A binder for this site on the DUF2384 domain-containing protein from Marinobacter has to handle two kinds of chemistry at once. Greasy leucine, isoleucine and aromatic side chains sit among charged residues and glycine-containing loops with exposed backbone. Covering the former is generally favorable, but burying the latter has a cost unless they find polar partners.

The target: MATPEESLSVLREKASHEALEMFNGNQDDADRWWNNPVLGLGHKTPVECMETREGIDRVRTLIARLEHGILI

The starting binder, a nanobody: EVQLVESGGGLVQPGGSLRLSCAASGFPEDPELMSWVRQAPGKGLEWIGRIIGPDIANYNPSLKSLVTISRDNSKNTLYLQMNSLRAEDTATYYCATIEIDESGEIVSYYWGQGTTVTVSS

A model of the two together, with the target as the first chain:
């Protein structure tokens, strides 16, 4: 039959962990990112995007792209 | 045409300070991520730090006390302030960025030509 899908709360937790890793475990920096408009999200804040699966997926994808940016 | 142009390099005495600039032009929107990277002669690339959004900077832990990354109000210029410089800080300094559009897609990767800093008496 259908497989259970991950809940919004599980997806939000994954996004939260991924953002924290992007800032090397600095929660204050991650929190500032969460609450400021972001170009890659159409100038919405990342927290505004957490209400839907689509929004969470956009945020997690953006984090992955920023992580694979110029870092060596 | 998108360009990154570093400036401010030169000869500086040990213990001195220097501020490097990276002028960004040709971007339709301010870049989401901008980074400073350096390469000492005969060595590999070493990440210095990055700024995400308007002013959130992360640093290489080994350099954190010596450097500050900032953006100006126009968001077209990235700065690297370096203090207490030592001979091992001699390197070519590059700024780099990724261009991400409003839908979150990577458009391209950009690197400047670099600016050379020599720390010597």
């Amino acid at each position: 039959m259908a497989t259970p899908e991950e809940s919004l709360s599980v997806l939000r937790e994954k996004a939260s962990h991924e953002a924290l890793e992007m800032f090397n475990g600095n929660q204050d920096d991650a929190d500032r990112w969460w609450n400021n408009p972001v170009l890659g999200l159409g100038h919405k804040t990342p927290v505004e995007c957490m209400e839907t699966r689509e929004g969470i997926d956009r945020v997690r994808t953006l984090i992955a792209r920023l992580e694979h940016g110029i870092l060596i | 045409e998108v360009q990154l142009v570093e400036s401010g390099g030169g000869l500086v005495q040990p213990g001195g300070s220097l501020r490097l600039s990276c002028a960004a032009s040709g971007f339709p929107e301010d870049p989401e991520l901008m980074s400073w990277v350096r390469q000492a002669p005969g060595k590999g690339l070493e990440w210095i730090g990055r700024i995400i959004g308007p002013d959130i900077a992360n640093y290489n832990p080994s350099l954190k006390s010596l450097v500050t990354i900032s953006r100006d109000n126009s968001k077209n210029t990235l700065y690297l302030q370096m203090n207490s410089l030592r001979a091992e800080d001699t390197a070519t300094y590059y700024c780099a960025t990724i261009e991400i559009d409003e839908s979150g897609e990577i458009v391209s990767y950009y690197w400047g030509q670099g600016t050379t800093v020599t720390v010597s008496s």

Every structure and reported effect here comes from a computer prediction, not a measurement. A script picks the substitutions and applies them to the working design, meaning the best so far. Numbering runs sequentially along each chain rather than following an antibody scheme, and residues are the binder's unless marked as the target's.

## Design 1: I98L and S103N

In CDR3, the third binding loop, Ile98 rests against target Leu66, Gly69 and Ile70, while Ser103 grazes target Gly40 and Arg58. With I98L and S103N, the complex is predicted to be more stable, and both carry forward.

Leu98 lies against target Gly69, and Asn103 remains peripheral. The contacts do not explain the gain, and neither substitution can claim it alone.

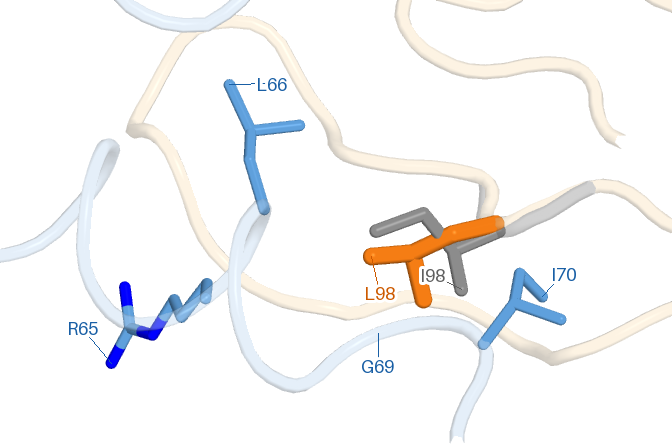
I98L beside target Leu66, Gly69 and Ile70, with the old side chain gray, the new one orange and target residues blue. The close-ups each come from a single predicted structure, whose polar contacts are dashed; the discussion ignores those that don't recur across predictions.

## Design 2: G53N

Gly53, in CDR2, has no lasting contact with the target. G53N improves predicted affinity and joins the working design.

Asn53 only brushes target Trp33 and Asn36, though elsewhere Glu32 settles against target Leu39. Since glycine is unusually flexible, replacing it may help by steadying the loop.

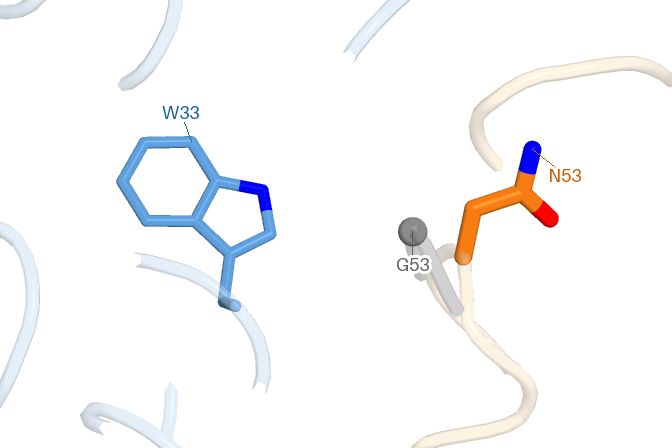
G53N next to target Trp33.

## Design 3: E29S and A96W

Glu29, in CDR1, lies against target Leu39 and hydrogen-bonds to target His43, while Ala96 in CDR3 touches target Ile70. The E29S and A96W variant is predicted to perform worse than the working design and is dropped.

Ser29 hardly reaches target Leu39 and loses the hydrogen bond. Trp96 meets target Gly69 and Ile72, and neighboring contacts shift. Either lost reach or added bulk could be responsible.

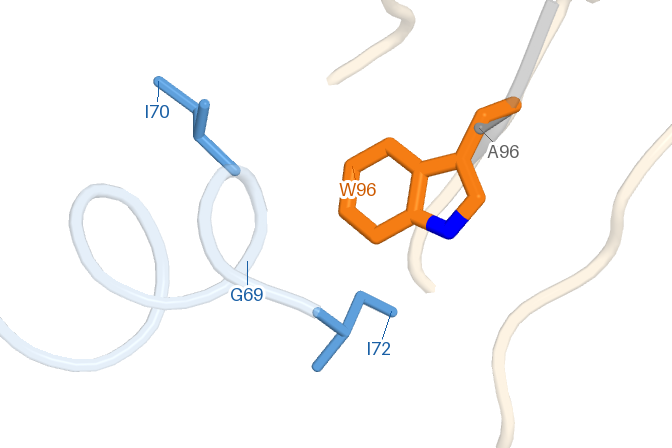
A96W among target Gly69, Ile70 and Ile72.

## Design 4: E29F

Here only Glu29 changes, the partner of target Leu39 and His43. If the binder acquires E29F, the complex is expected to be far less stable, so glutamate stays.

No reliable binding arrangement emerges, leaving no new contacts to read. Phenylalanine might seem a natural match for a leucine, but it is bulky and cannot replace glutamate's hydrogen bond, which may matter more.

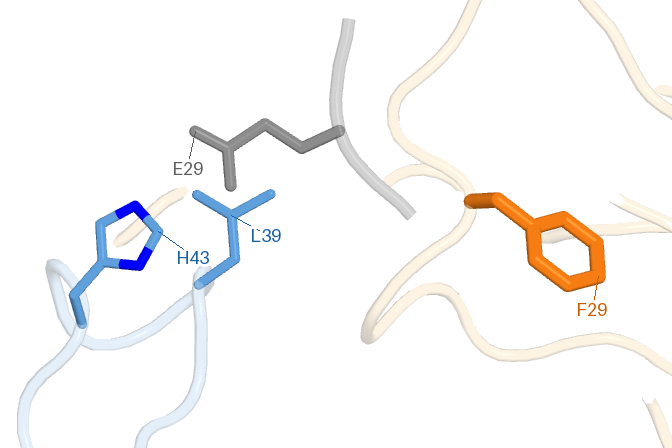
E29F laid onto the earlier design's pose, near target Leu39 and His43.

## Design 5: L33I, R50N, P54T and I56W

Leu33 touches target Leu66 and Ile70. Arg50 hydrogen-bonds to the backbone of target Met22 and forms a salt bridge with target Glu67. Pro54 contacts target Arg32 and Asn36, and Ile56 nestles among target Phe23, Asp29, Arg32 and Trp33. Together, L33I, R50N, P54T and I56W sharply weaken predicted affinity and are discarded.

The binder cannot be placed with confidence. Crowding by tryptophan and loss of the salt bridge are plausible causes, but neither is isolated.

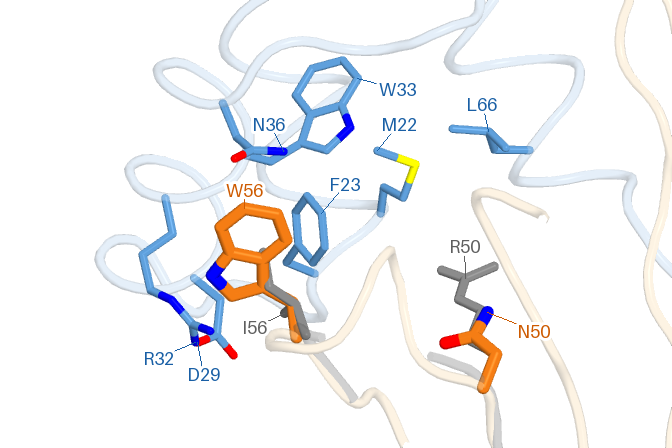
I56W and R50N laid onto the earlier design's pose, with target Met22, Phe23, Asp29, Arg32 and Trp33.

## Design 6: E29S and T97W

Glu29 engages target Leu39 and His43, whereas Thr97 only skims target Ile70. The variant with E29S and T97W falls short of the working design in the prediction and is set aside.

Ser29 again loses the bond to target His43, and Trp97 finds no steady partner. This adds to the case that position 29 needs glutamate's length or charge, although the tryptophan may share the blame.

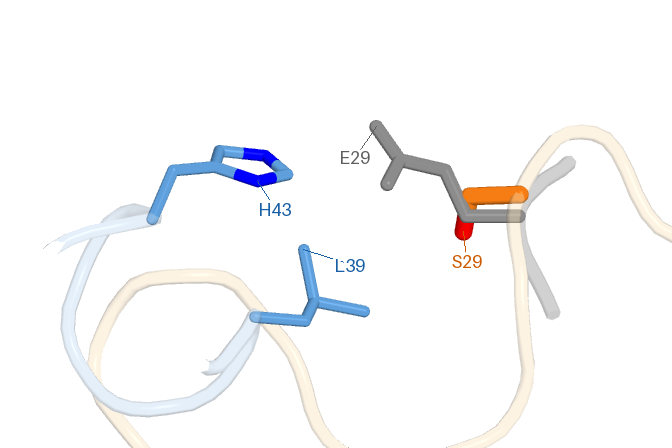
E29S beside target Leu39 and His43.

## Design 7: L98I, D101P, N103D and E105R

Leu98 sits on target Gly69 and Ile70, Asp101 and Asn103 hover near target Gly40, and Glu105 pairs with target Arg65. With L98I, D101P, N103D and E105R, the modelled complex is much less stable, and none is kept.

Arg105 puts a positive charge near target Arg65, and the salt bridge disappears. So do the backbone hydrogen bonds from Glu102 and Gly104 to target Gly42 and Gly40. Charge repulsion and a loop reshaped by proline could both contribute.

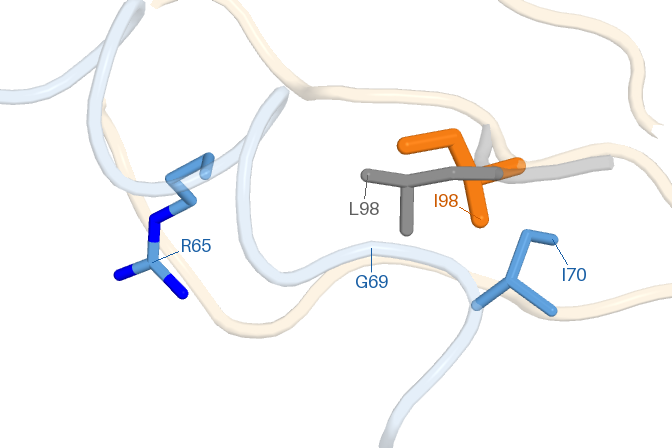
L98I near target Arg65, Gly69 and Ile70.

## Design 8: A96P

Ala96 meets target Ile70 at the base of CDR3. A96P leaves predicted affinity about where it was, so alanine remains.

Pro96 makes the same contact, suggesting that another compact, nonpolar residue can do this job.

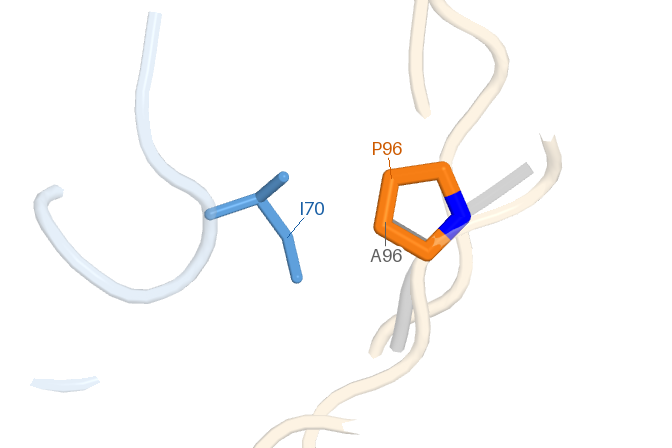
A96P against target Ile70.

## Design 9: P54V, I56L, N58L and Y59K

In CDR2, Pro54 touches target Asn36 and bonds through its backbone to target Arg32, while Ile56 covers the patch around target Phe23 and Trp33. Asn58 hydrogen-bonds to the backbone of target Met22, and Tyr59 grazes target Asn24. The P54V, I56L, N58L and Y59K variant is computed to perform far worse than the working design and is dropped.

Leu56 keeps the same partners and Leu58 gains hydrophobic ones. However, Val54 loses hold of the target, and Arg50 gives up its bonds to target Met22 and Glu67. The added packing may come at the expense of the loop's overall fit.

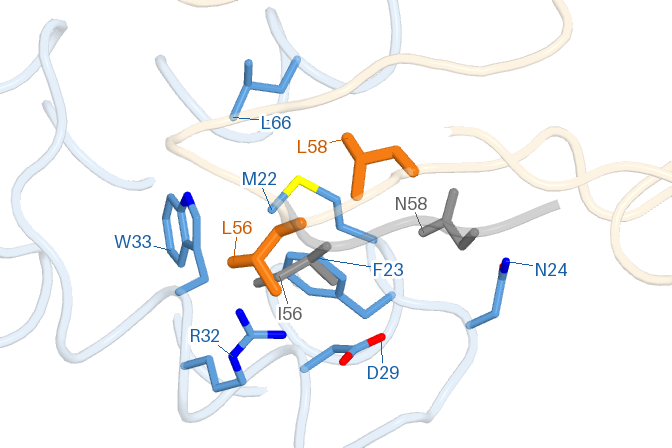
I56L and N58L with target Met22, Phe23, Trp33 and Leu66.

## Design 10: E32L and D101T

Glu32 leans on target Leu39 and hydrogen-bonds to its backbone, while Asp101 lightly touches target Leu39 and Gly40. Given E32L and D101T, the complex is predicted to be far less stable, and both are left behind.

Leu32 contacts target Leu66 instead, and Thr101 stays marginal. Ala96 and Ile100 also lose their respective contacts with target Ile70 and Leu62, so the cause may extend beyond the missing hydrogen bond.

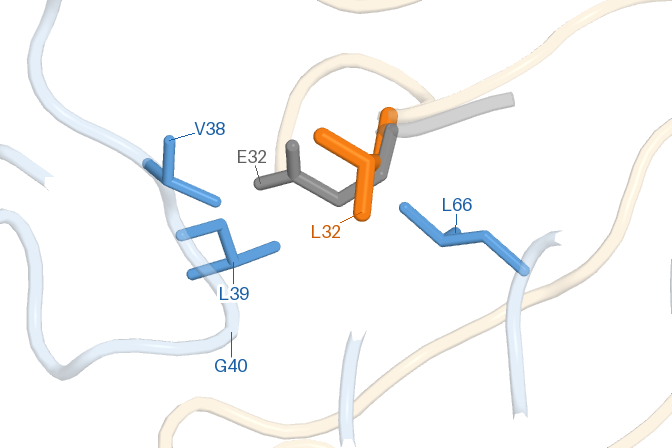
E32L with target Val38, Leu39 and Leu66.

## Design 11: T97Q and L98F

Thr97 barely reaches target Ile70, while Leu98 fits against target Gly69 and Ile70. T97Q with L98F greatly weakens computed affinity, and the pair is rejected.

The prediction offers no trustworthy pose. A rigid aromatic ring may be too large for position 98, though an effect of the glutamine cannot be excluded.

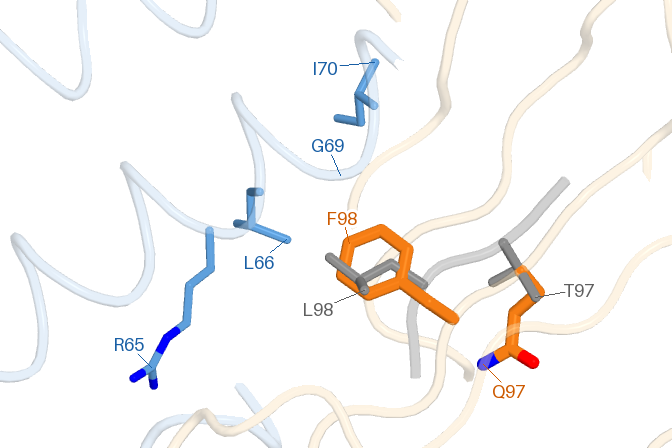
L98F and T97Q laid onto the earlier design's pose, near target Leu66, Gly69 and Ile70.

## Design 12: A57T and N58V

Ala57 brushes target Asp29, and Asn58 bonds to the backbone of target Met22. The A57T and N58V variant is predicted to outperform the working design and takes its place.

Thr57 still makes only slight contact, but Val58 now presses against target Phe23. Covering that ring with a compact hydrophobic group may outweigh the lost polar bonds, including those from Arg50 to target Met22 and Glu67. Threonine's share is unknown.

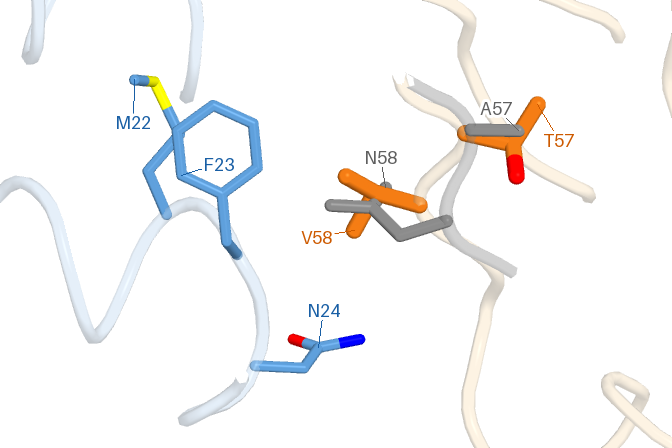
N58V and A57T beside target Met22, Phe23 and Asn24.

## Design 13: E32I and Y59T

Glu32 holds target Leu39, and the backbone of Tyr59 now hydrogen-bonds to target Asn24. With E32I and Y59T, the complex is expected to be about as stable as before, so the working design stands.

Ile32 switches to target Leu66, while Thr59 preserves the backbone bond. Glutamate thus looks dispensable at position 32 in this setting, a caution against blaming design 10 on its loss alone.

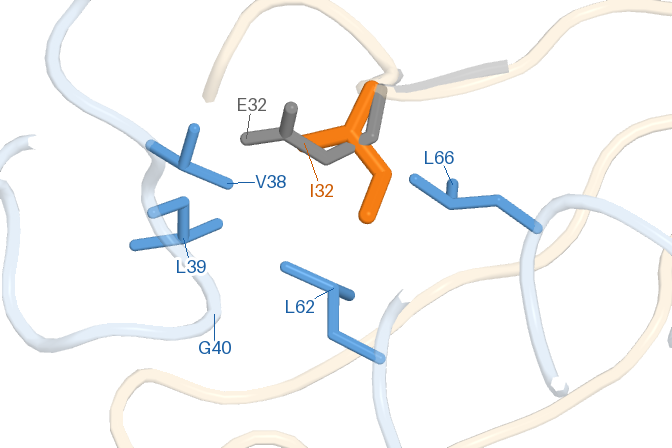
E32I with target Val38, Leu39, Leu62 and Leu66.

## Design 14: S108R

Ser108, in CDR3, makes no sustained contact with the target. S108R leaves modelled affinity essentially unchanged and is not adopted here.

Arg108 finds no partner either, although neighboring Tyr109 picks up target Ile70. Lying outside the interface probably lets this position accept more size and charge.

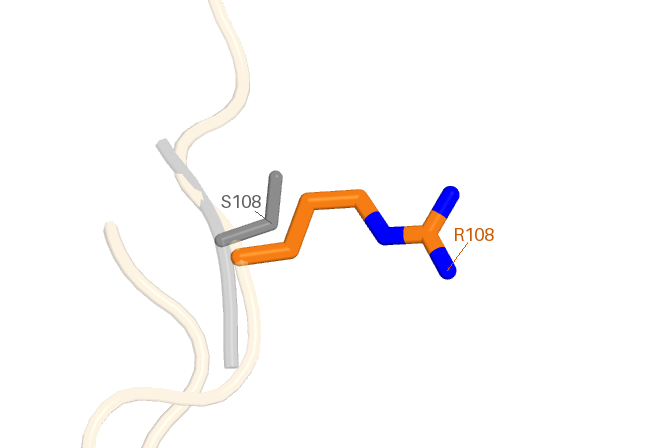
S108R, with no target residue close enough to draw.

## Design 15: V58E and Y59T

Val58 covers target Phe23, and Tyr59 makes its backbone bond to target Asn24. The V58E and Y59T variant is predicted to do worse than the working design and is discarded.

Glu58 leaves the ring to hydrogen-bond with target Asn24, and Thr59 loses steady contact. Because Y59T is tolerated in design 13, suspicion falls on trading hydrophobic packing for a charged side chain at position 58.

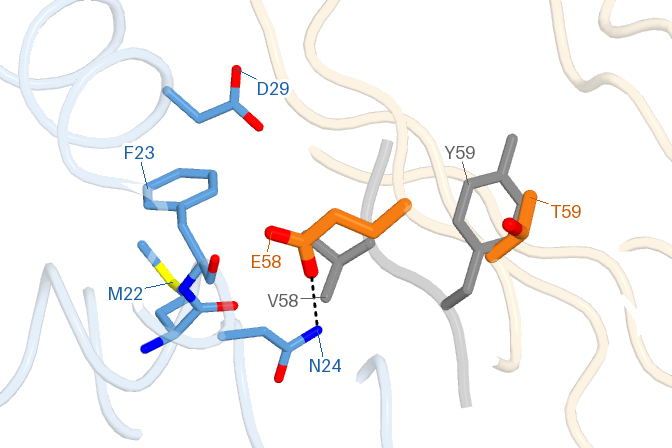
V58E and Y59T near target Phe23 and Asn24.

## Design 16: P28T, D101N, S108R and Y109T

Pro28 and Ser108 have no regular target partners, Asp101 skims target Leu39 and Gly40, and Tyr109 rests on target Gly69. Once the binder acquires P28T, D101N, S108R and Y109T, the predicted complex is more stable, and all four carry forward.

None of the new residues does more than graze the target. Framework residue Leu45 gains contact with target Leu71, while Glu105 loses its salt bridge to target Arg65. These contacts offer no clear explanation for the improvement.

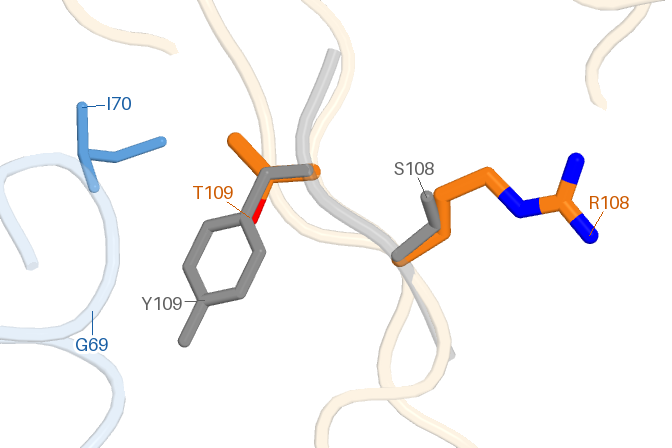
Y109T and S108R with target Gly69 and Ile70.

## Design 17: N53Y and V58I

Asn53 sits at the fringe of target Trp33 and Asn36, and Val58 lies on target Phe23. N53Y with V58I lowers predicted affinity, so neither stays.

Tyr53 makes only glancing contacts, while Ile58 touches target Phe23 and Asn24. Arg50 and Pro54 lose their respective hydrogen bonds to target Glu67 and Arg32, hinting that the larger side chains nudge CDR2 out of position.

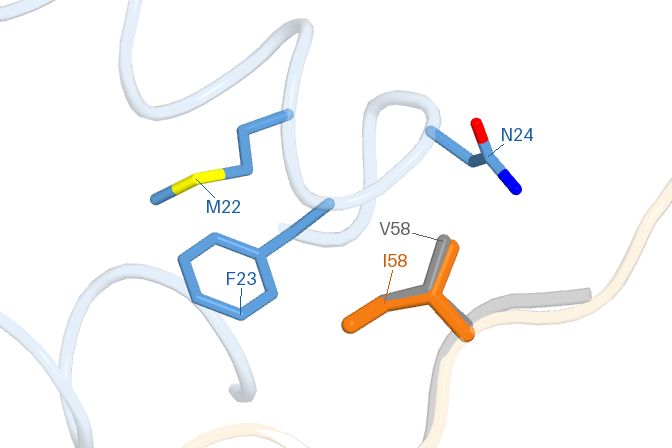
V58I beside target Met22, Phe23 and Asn24.

## Design 18: N53G and E102D

Asn53 lightly meets target Trp33 and Asn36. Glu102 lies along target Leu39 and bonds through its backbone to target Gly42 and Arg58. The N53G and E102D variant trails the working design in the prediction and is dropped.

Gly53 loses contact, and Asp102 retains only the bond to target Gly42. Undoing the gain of design 2 could account for the result, and the shorter acid may add to it.

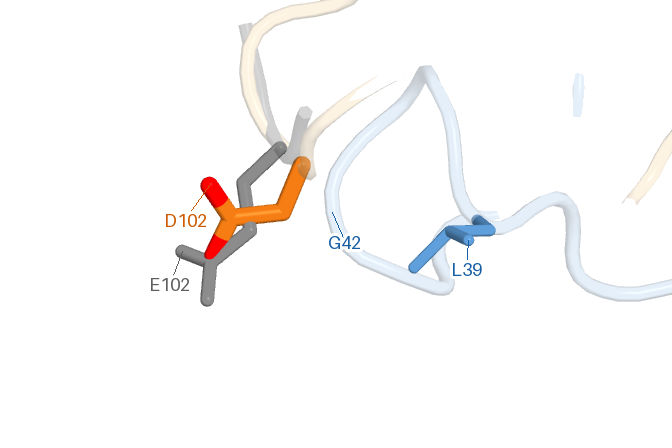
E102D near target Leu39 and Gly42.

## Design 19: L98N

Leu98 offers a nonpolar surface to target Gly69 and Ile70. With L98N, the complex is computed to be less stable, so leucine is retained.

Asn98 touches both residues and even adds hydrogen bonds to their backbone. Those bonds probably fail to repay the cost of taking an amide out of water and giving up leucine's hydrophobic burial.

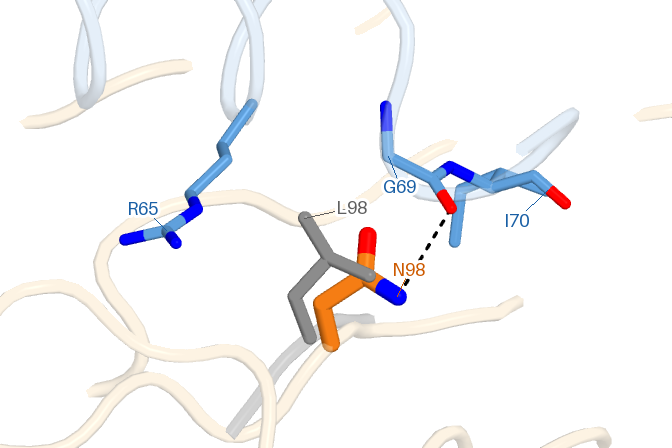
L98N with target Arg65, Gly69 and Ile70.

## What this target asks of a binder

The best overall is design 16, which carries P28T, G53N, A57T, N58V, I98L, D101N, S103N, S108R and Y109T. It is predicted to bind far better than the starting nanobody, with a confidently modelled interface.

Its sequence: EVQLVESGGGLVQPGGSLRLSCAASGFTEDPELMSWVRQAPGKGLEWIGRIINPDITVYNPSLKSLVTISRDNSKNTLYLQMNSLRAEDTATYYCATLEINENGEIVRTYWGQGTTVTVSS

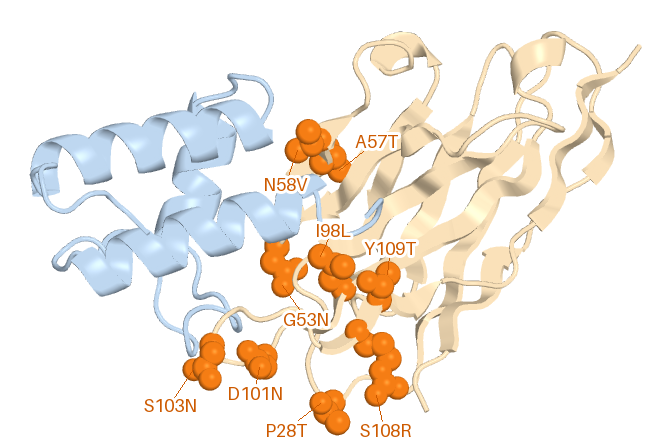
The final complex, with the target pale blue, the binder pale orange and side chains that differ from the start as orange spheres.

The predictions favor modestly sized hydrophobic side chains on two patches. Around target Phe23, these are Ile52, Ile56 and Val58, and designs with a larger or charged replacement at 58 fare worse, though always alongside other changes. Around target Ile70 and Leu71, they are Leu33, alanine or proline at 96, and Leu98, backed by framework residues Val37, Leu45, Trp47 and Trp111.

Around these patches, the predictions favor polar residues and preserved backbone contacts. Single substitutions support glutamate over phenylalanine at 29, beside target Leu39, and asparagine over glycine at 53. The backbones of Glu102 and Gly104 fasten CDR3 to target Gly42 and Gly40, while Arg50 and Pro54 meet target Glu67 and Arg32. Position 108 is more permissive.

The predictions disfavor asparagine at 98, as well as combinations that shorten Glu29, put aromatic bulk at 56 or 96 to 98, or break CDR3's backbone pairing. Extra hydrogen bonds and salt bridges are no guarantee of a predicted gain here, where close fit appears to count for more.